Designing a minibinder for a GreA/GreB family elongation factor

The starting design is a helical minibinder of 73 residues, set against a GreA/GreB family elongation factor from Dokdonella immobilis. Every structure and binding effect described here is a computer prediction, and nothing has been measured.

Target sequence: MKKKPEITLSRVDAERLERMLESPDYKSFPGRRELEEEIARARIVEPTQVPASVVTMNSSVRFRIASSGSTFSLTLVYPRDAGRSSDTISILAPVGSALLGLSEGDEIAWPAPGGGMLNVEIVEVTYQPERSGDFAA

Starting design: SKGTWDKIVDEIYDEKDDEGLEKLVETLKFFDLKTIQIIEKMLLEKYKEKGKKPDPKQLEVVRKAARLYLASQ

Here is the predicted structure of the unmutated complex.
């Protein structure tokens, strides 16, 4: 079993995620404990210092689910923005939590609802707000 | 080209084999309840567009994924 990669978070994303997790609206969802653990161990950097290959909040990412070979292209969003287009996925979703802070080429195993592990590989970050200068996103 | 949810809906609609349907349940477990509900709505609309009665086995894919999500909270 591969060692978990260190994730990278912008300070802005880390602060917003911490506030989200404190909200009574988001006290319970599958993978909450795992997401808290990932944020707690993350390398925190300023938005201008985030490498372009990193999946940040509001990034568009192409990724593969290793067990099925399926490839998806989705934009990782906060819960309030989910459903605004057909290609958004909430940070509350298991796959959303698993993607956060990984770089292109990274793999992670993440617990699935109902048991088992999700094995996800980042293929490409196709849009990253930090690279485009959209730090207010 | 089709969006990701459209592709998933097409996969469910075209799948007739029980093993294939179970694999689709395993894929849908990765998503949150809101997303699973959107996919169900889109699948129901596809039956209407095609003039077809909803297939209970295909609908069970989305409904089982939702039940697994809810049971894990």
């Amino acid at each position: 079993m591969k060692k978990k990669p260190e994730i990278t978070l912008s300070r802005v994303d880390a602060e917003r995620l911490e506030r989200m997790l404190e909200s009574p609206d988001y006290k319970s969802f599958p993978g909450r404990r795992e997401l808290e653990e990932e944020i707690a161990r993350a390398r925190i950097v300023e938005p201008t210092q985030v490498p372009a290959s990193v999946v940040t909040m509001n990034s568009s990412v192409r990724f593969r689910i290793a067990s099925s070979g399926s490839t998806f292209s989705l934009t990782l969003v906060y819960p309030r923005d989910a459903g605004r287009s057909s290609d958004t996925i909430s940070i509350l979703a298991p796959v959303g939590s698993a993607l956060l802070g990984l770089s292109e080429g990274d793999e992670i195993a993440w617990p699935a609802p109902g048991g088992g592990m999700l094995n996800v590989e980042i293929v490409e970050v196709t849009y990253q707000p930090e690279r485009s200068g959209d730090f207010a996103a | 080209s089709k969006g990701t949810w459209d592709k998933i809906v097409d996969e469910i609609y075209d799948e007739k084999d029980d093993e294939g349907l179970e694999k689709l349940v395993e894929t849908l477990k990765f998503f949150d309840l809101k997303t699973i509900q959107i996919i169900e709505k889109m699948l129901l609309e596809k039956y209407k567009e095609k003039g077809k009665k909803p297939d209970p086995k295909q609908l069970e894919v989305v409904r089982k994924a939702a039940r697994l999500y809810l049971a894990s909270q």

The binder's first helix lays Thr4, Trp5 and Ile8 against the target around Phe72, Leu74 and Ser86. Binder Phe30 and Phe31 cover a hydrophobic patch that includes target Ile65, Ile89 and Val95, while Tyr69 and Ser72, on the fourth helix, rest on target Pro30. Each step makes substitutions in the reference, meaning the best design so far, and is compared with it. Substituted residues are always the binder's, and the residues they touch are the target's.

1. D32F and L68G replace loop residue Asp32, which packs on Ala93, and Leu68, which grazes Pro113 and Gly114. Are they predicted to reduce the binder's affinity? Yes, sharply: the model cannot place the variant with confidence, so the reference stays. A phenyl ring may be too bulky for this loop, or glycine may destabilize the fourth helix.

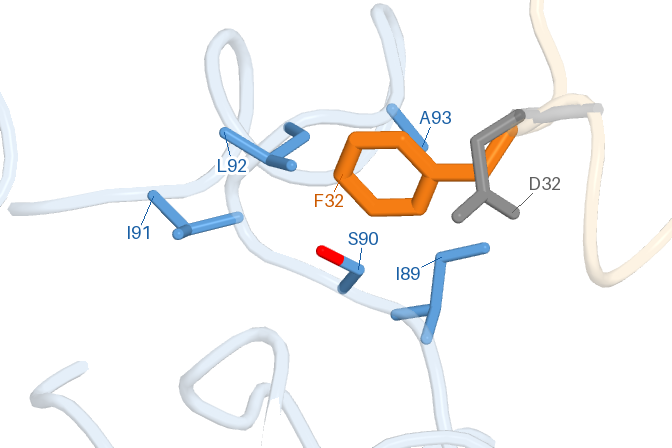
D32F overlaid on the reference pose near target Ser90, Leu92 and Ala93, with the old side chain gray, the new one orange and target residues blue. Each close-up shows one of several predicted models, with close polar atoms joined by dashes; a bond that most other predictions lack is treated as absent in the text.

2. G3Y, T4I, W5Y and Q73T alter both ends of the binder. Gly3 and Gln73 only brush the target, Thr4 packs on Phe72 and Leu74, and Trp5 lies on Leu74 and Ser86. In the model, does the complex tighten or loosen? Neither; it fares about the same, and the reference stays. Ile4 extends to Phe63 and Ile89, and Tyr5 hydrogen-bonds to the Thr88 backbone, but Tyr5 leaves Leu74 and binder Phe31 leaves Phe72. The gains and losses may cancel.

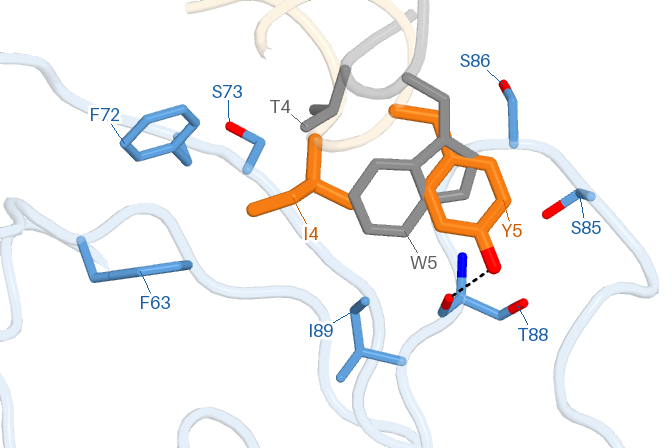
T4I and W5Y beside target Phe63, Phe72, Ser86, Thr88 and Ile89.

3. D6E lengthens Asp6, which has no steady contact, and S72N replaces Ser72, which packs on Pro30 and Pro113. Could they weaken the interaction? Unlikely; they are predicted to strengthen it, and the variant becomes the reference. Asn72 keeps both prolines and adds a hydrogen bond to the Gly114 backbone, a plausible source of the gain. Glu6 makes no steady contact either, but glutamate generally suits a helix better than aspartate.

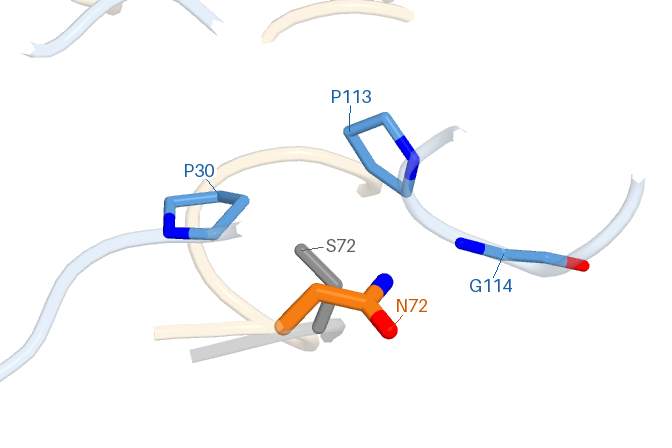
S72N with target Pro30, Pro113 and Gly114.

4. F30G removes a ring that now packs on Ile65, Ala112 and Leu118, at a residue whose backbone hydrogen-bonds to Val95. N72K replaces the amide bonded to Gly114. Does the pair reduce predicted affinity? Yes, severely, with no dependable pose, and the reference stays. Glycine probably leaves the hydrophobic patch uncovered, though the long, charged lysine may contribute.

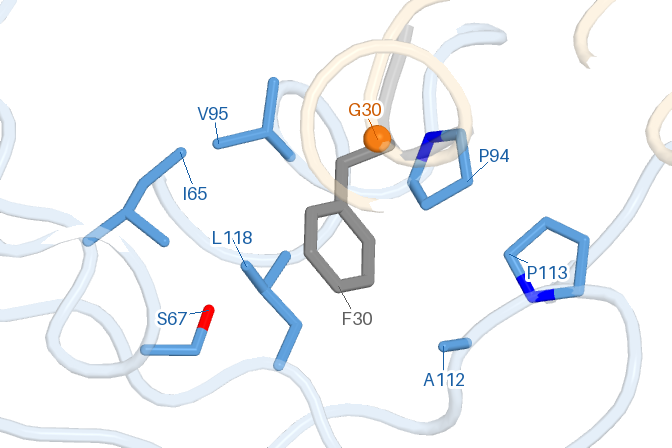
F30G overlaid on the reference pose among target Ile65, Val95, Ala112 and Leu118.

5. W5N replaces Trp5, which packs on Leu74 and hydrogen-bonds to the Ser86 backbone. D32I replaces Asp32, now lying against Ser90, Leu92 and Ala93. Does the modelled complex tighten or loosen? It loosens greatly, leaving the binder's placement uncertain, and both substitutions are dropped. Asparagine offers much less packing surface than tryptophan, and branched isoleucine may fit poorly in a loop shaped around aspartate.

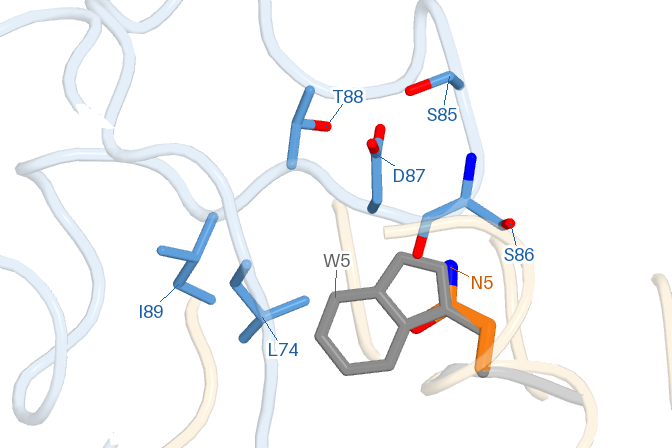
W5N overlaid on the reference pose near target Leu74, Ser86 and Thr88.

6. T35I and L68F enlarge residues with only glancing contacts, Thr35 at Thr88 and Ile89, and Leu68 at Pro113. Could they weaken the interaction? Yes, the prediction is weaker, so the reference holds. Ile35 packs on Ile89 and Phe68 on Pro113 and Gly114, while binder Lys34 stops packing on Ala82. These mostly added contacts do not explain the decline.

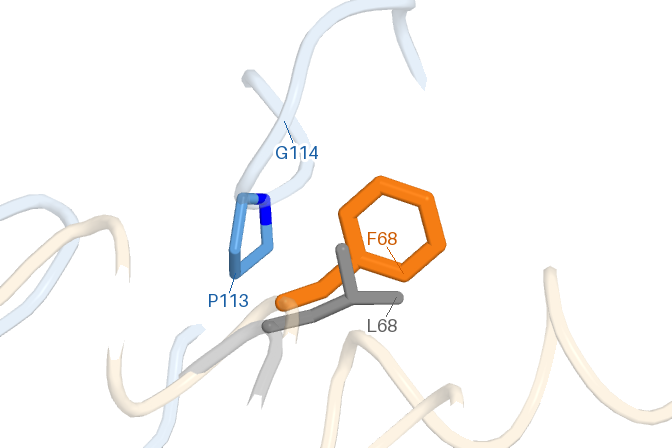
L68F beside target Pro113 and Gly114.

7. T4W replaces Thr4, which packs on Phe72 and Leu74 and hydrogen-bonds to the Ser73 backbone. F31M replaces Phe31, which sits against Phe72, Ile89 and Val95. Is affinity predicted to fall? Yes, steeply; no convincing pose emerges, and neither is kept. Tryptophan may crowd the target's strand, and flexible methionine may fill the hydrophobic site less well than a flat ring.

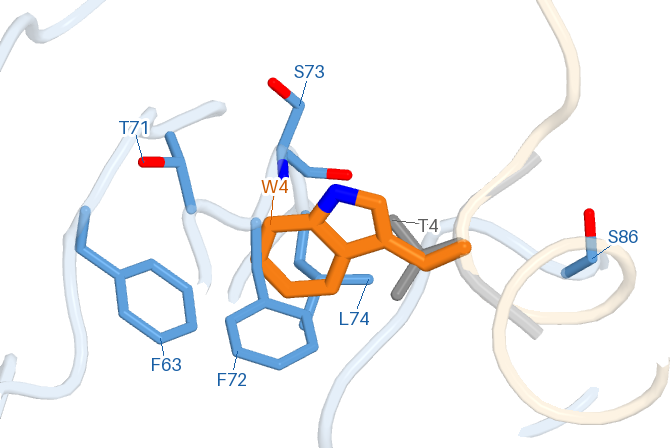
T4W overlaid on the reference pose at target Phe72, Ser73 and Leu74.

8. L68R puts a positive charge where Leu68 skims Pro113, and N72L makes the partner of Pro30, Pro113 and Gly114 nonpolar. In the model, does this tighten or loosen the complex? It loosens it, and the reference stays. Arg68 finds no steady partner. Leu72 packs on Pro113 and Gly114 but gives up Pro30 and the hydrogen bond, which may account for some of the loss.

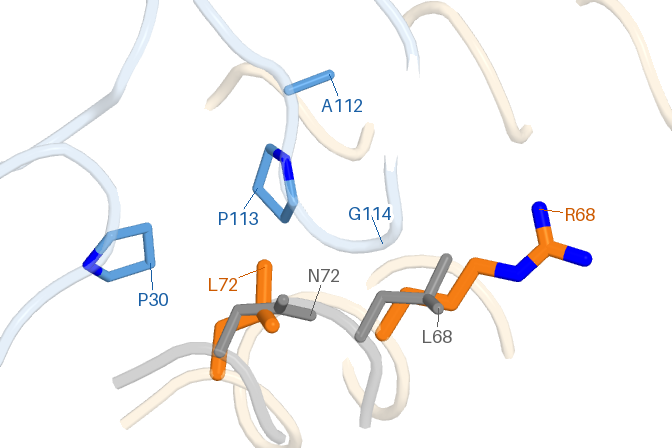
N72L and L68R near target Pro30, Pro113 and Gly114.

9. F31Y adds a hydroxyl to the ring among Phe72, Ile89 and Val95. K34L replaces Lys34, which packs on Ala82 and hydrogen-bonds to its backbone. Could this weaken the interaction? Yes, it is expected to be far weaker, with no reliable pose, and the pair is discarded. A hydroxyl is costly to bury without a partner, and leucine's side chain cannot supply lysine's hydrogen bond; either could be responsible.

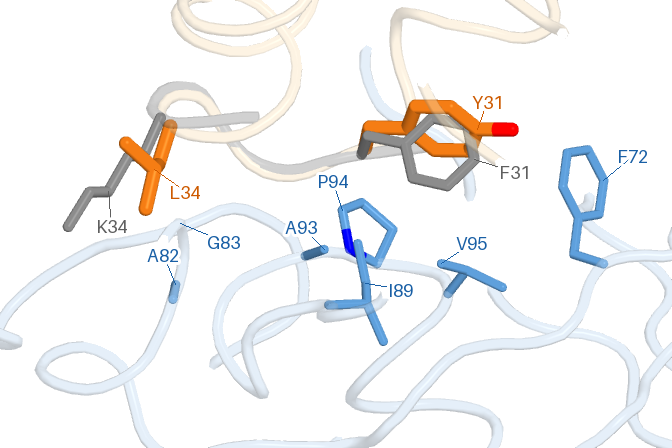
F31Y and K34L overlaid on the reference pose with target Phe72, Ala82, Ile89 and Val95.

10. W5T, K34F, N72W and Q73T change Trp5 at Leu74 and Ser86, Lys34 at Ala82, Asn72 at the prolines and Gly114, and Gln73 at Ser28. Do they reduce predicted affinity? Yes, and the reference stays. Thr5 retains only its packing on Ser86, Phe34 lies on Ala82 and Gly83, Trp72 keeps the prolines, and Thr73 moves to Pro30. The hydrogen bonds to the Ser86, Ala82 and Gly114 backbones disappear, and the new packing apparently does not repay them.

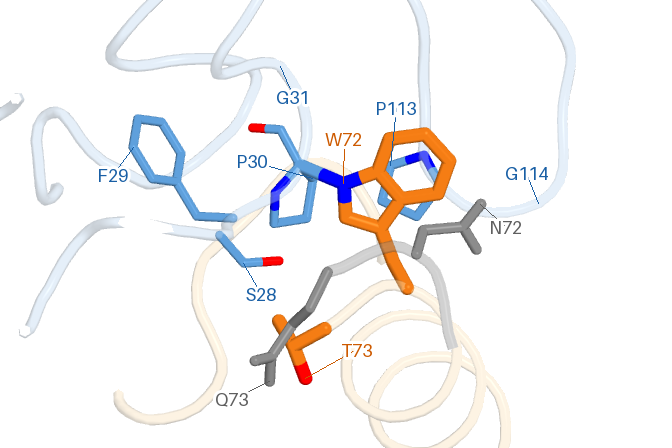
N72W and Q73T beside target Ser28, Pro30, Pro113 and Gly114.

11. W5G, F30I, D32E and L68I alter Trp5 on Leu74 and Ser86, Phe30 on Ile65 and Leu118, Asp32 on Ser90, Leu92 and Ala93, and Leu68 beside Pro113. Does the computed complex tighten or loosen? It loosens drastically, with no settled placement, and none is kept. Stripping away the side chain at position 5 is a plausible cause, but four simultaneous substitutions cannot be judged individually.

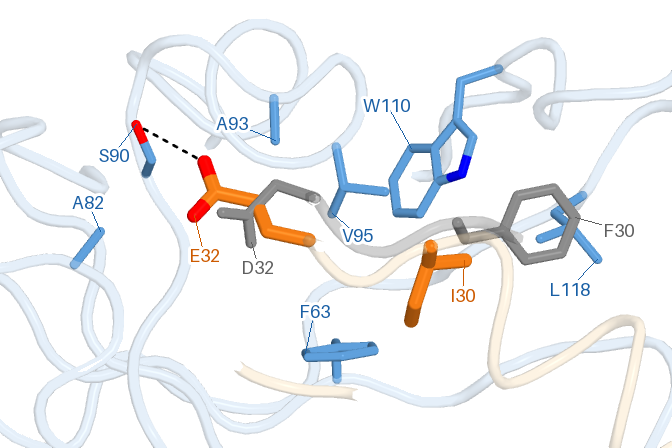
F30I and D32E with target Phe63, Ser90, Ala93, Val95 and Leu118.

12. F31Y now comes with L68V. Phe31 packs on Phe72, Ile89 and Val95, while Leu68 makes only light contact with Pro113. Could this pair weaken the interaction? Yes, the predicted loss is large and the pose unreliable, so the reference holds. Tyrosine at 31 has now fared badly with different companions, suggesting that the site dislikes its hydroxyl, although valine is also a poor helix former.

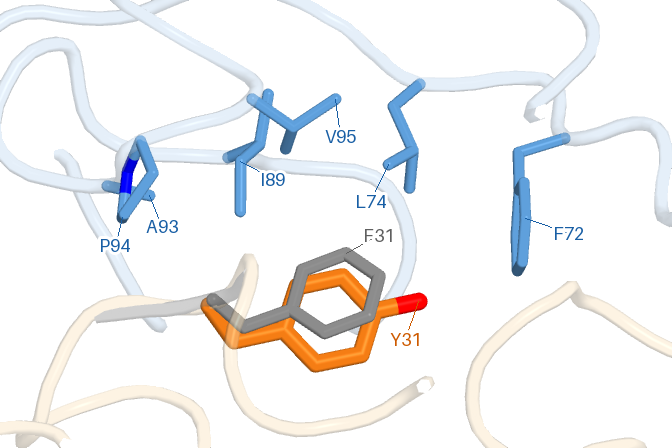
F31Y overlaid on the reference pose among target Phe72, Leu74, Ile89 and Val95.

13. T27I and I38L change residues that brush Phe72 and Gly83, respectively. With them, F31W enlarges the ring on Ile89 and Val95, and Y69L replaces Tyr69, which packs on Pro30 and hydrogen-bonds to the Leu92 backbone. Is affinity predicted to drop? Yes, heavily; the model finds no trustworthy pose, and the reference stays. Tryptophan may overfill its site, and leucine lacks the reach and hydroxyl of Tyr69.

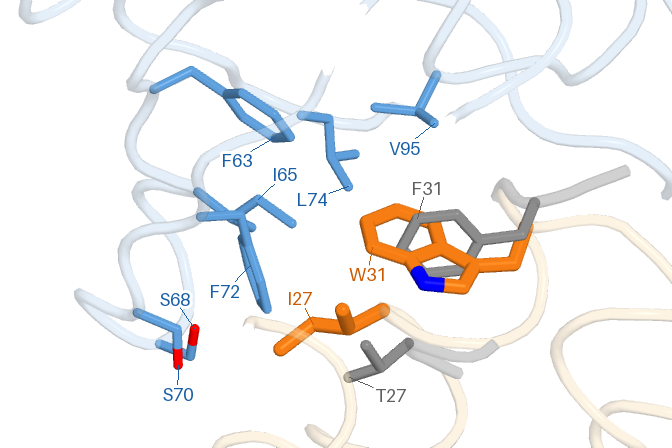
F31W and T27I near target Phe63, Ile65, Phe72 and Val95.

14. K29R replaces Lys29, which hydrogen-bonds to the backbones of Pro113 and Gly115. F30Y adds a hydroxyl to the ring on Ile65, Ala112 and Leu118. In the model, does the complex tighten or loosen? It tightens greatly, and the variant becomes the reference. Arg29 keeps those bonds and also packs on Pro113. Tyr30 packs on Ile65, Val95 and Leu118, keeps the backbone bond to Val95 and gains a hydrogen bond to the Asn119 backbone. A hydroxyl probably suits this spot because it finds a partner, though the credit may be shared with arginine.

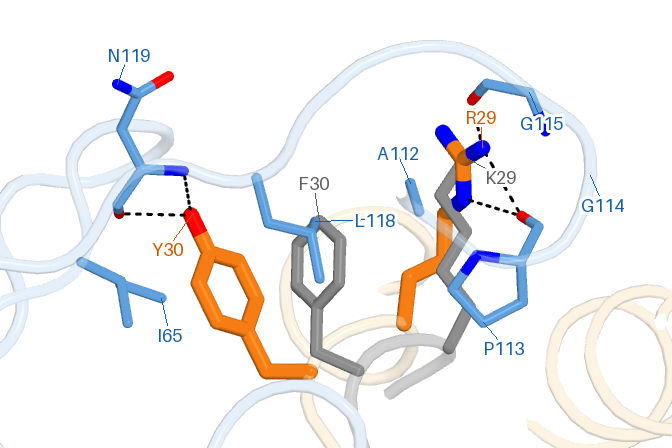
F30Y and K29R with target Ile65, Pro113, Gly115, Leu118 and Asn119.

15. W5Y replaces Trp5, still on Leu74 and Ser86, and L68F replaces Leu68, which now packs on Pro113. Could they weaken the interaction? Yes, the model makes it much weaker, and the reference stays. Tyr5 bonds to the Thr88 backbone but leaves Leu74, and Phe68 only skims Pro113 and Gly114. Farther away, binder Tyr30 loses Ile65 and its bond to Asn119, and binder Phe31 loses Phe72, so the binder may have shifted off its central contacts.

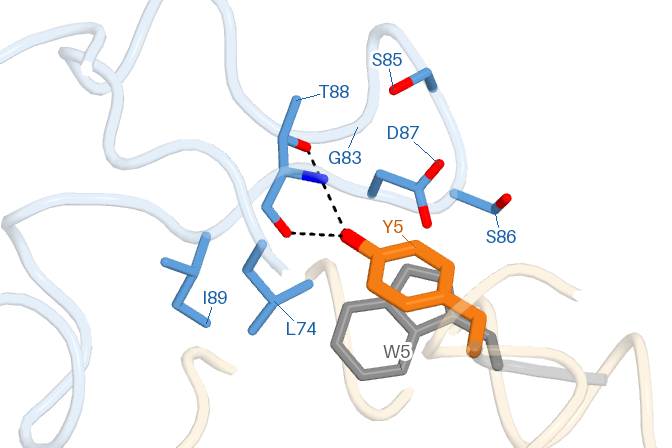
W5Y near target Leu74, Ser86 and Thr88.

16. W5Y, Y30I, L68E and N72S change Trp5 on Leu74 and Ser86, Tyr30 on the hydrophobic patch and Asn119, Leu68 on Pro113, and Asn72 at the prolines and Gly114. Do they reduce predicted affinity? No, they raise it, and all four enter the reference. Tyr5 hydrogen-bonds to Ser86 and Thr88, and binder Thr4 and Glu6 gain bonds to Ser86. Ile30 packs on Phe63, Ile65, Phe72 and Val95, keeping the backbone bond. Glu68 lies on Pro113 and Gly114, and Ser72 on the prolines. Together these apparently outweigh the lost bonds to Asn119 and Gly114. Tyr5 and Ile30 have each appeared in much weaker variants, so their value probably depends on the combination.

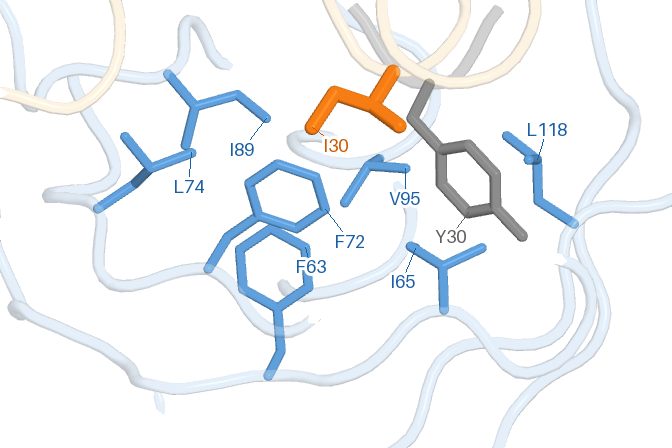
Y30I among target Phe63, Ile65, Phe72 and Val95.

17. G3R and Q73L change residues near the binder's ends: Gly3 brushes Ser86 and Asp87, and Gln73 brushes Ser28, Phe29 and Pro30. Does the modelled complex tighten or loosen? It loosens, and the reference holds. Arg3 forms a salt bridge with Asp87, and Leu73 packs on Phe29 and Pro30. Both look favorable, so the contacts leave this result unexplained.

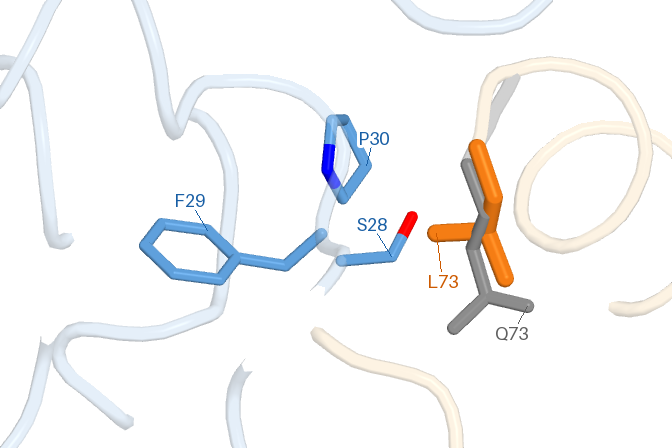
Q73L beside target Ser28, Phe29 and Pro30.

18. G3N, Y5G, K34F and E68A alter Gly3 beside Asp87, Tyr5 at Ser86 and Thr88, Lys34 at Ala82, and Glu68 at Pro113 and Gly114. Could they weaken the interaction? Yes, the predicted weakening is large, with no credible pose, and the reference stays. Losing the side chains that can hydrogen-bond to Thr88 and Ala82 is a likely reason, though no substitution is isolated.

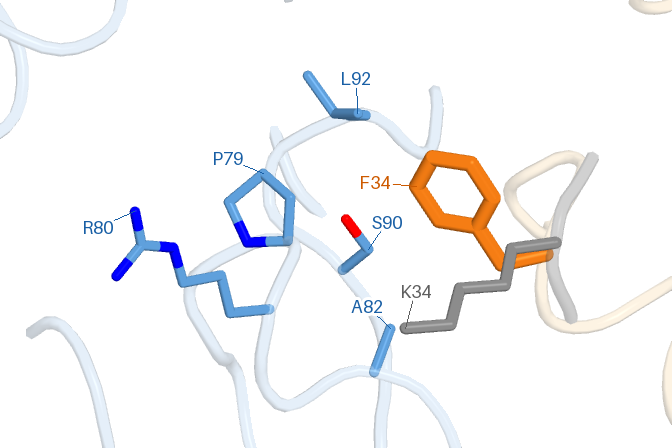
K34F overlaid on the reference pose near target Arg80, Ala82 and Ser90.

The best design is the one from step 16. It has a confidently modelled interface and is predicted to bind far better than the start, from which it differs by W5Y, D6E, K29R, F30I and L68E.

Final design: SKGTYEKIVDEIYDEKDDEGLEKLVETLRIFDLKTIQIIEKMLLEKYKEKGKKPDPKQLEVVRKAAREYLASQ

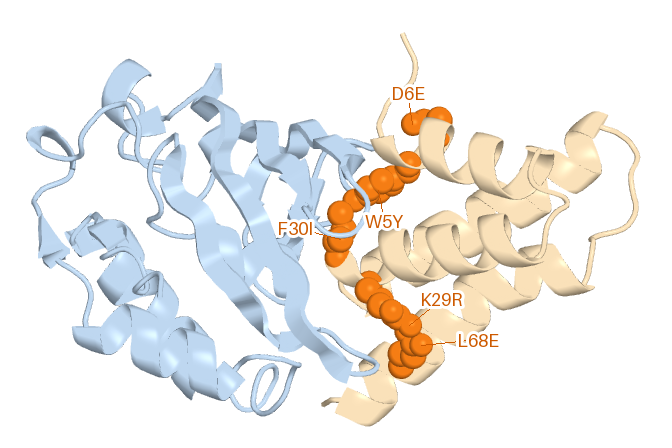
The final complex, with the target pale blue, the binder pale orange and the side chains that differ from the start as orange spheres.

What does this target want from a binder? The predictions favor a hydrophobic center, with the backbone of binder residue 30 bonded to target Val95. That position needs a substantial side chain: isoleucine covering Phe63, Ile65 and Phe72, or tyrosine reaching Asn119. Next door they favor keeping Phe31 against target Ile89, and Asp32 against Ser90, Leu92 and Ala93, since every variant that changed either lost its reliable pose.

Around that center, the predictions favor side chains that both pack and hydrogen-bond. Binder Thr4, an aromatic residue at 5 and Glu6 engage the target from Ser86 to Thr88, Lys34 holds the Ala82 backbone, and Tyr69 spans Pro30 and the Leu92 backbone. A small polar serine or asparagine at 72 suits target Pro30 and Pro113, with Glu68 alongside in the best design.

The predictions argue against glycine at binder positions 5 or 30, nonpolar replacements for Lys34, phenylalanine at 68, and adding bulk at the rim merely to gain contacts. Because the substitutions always came in groups, these are inferences from combinations rather than verdicts on single residues.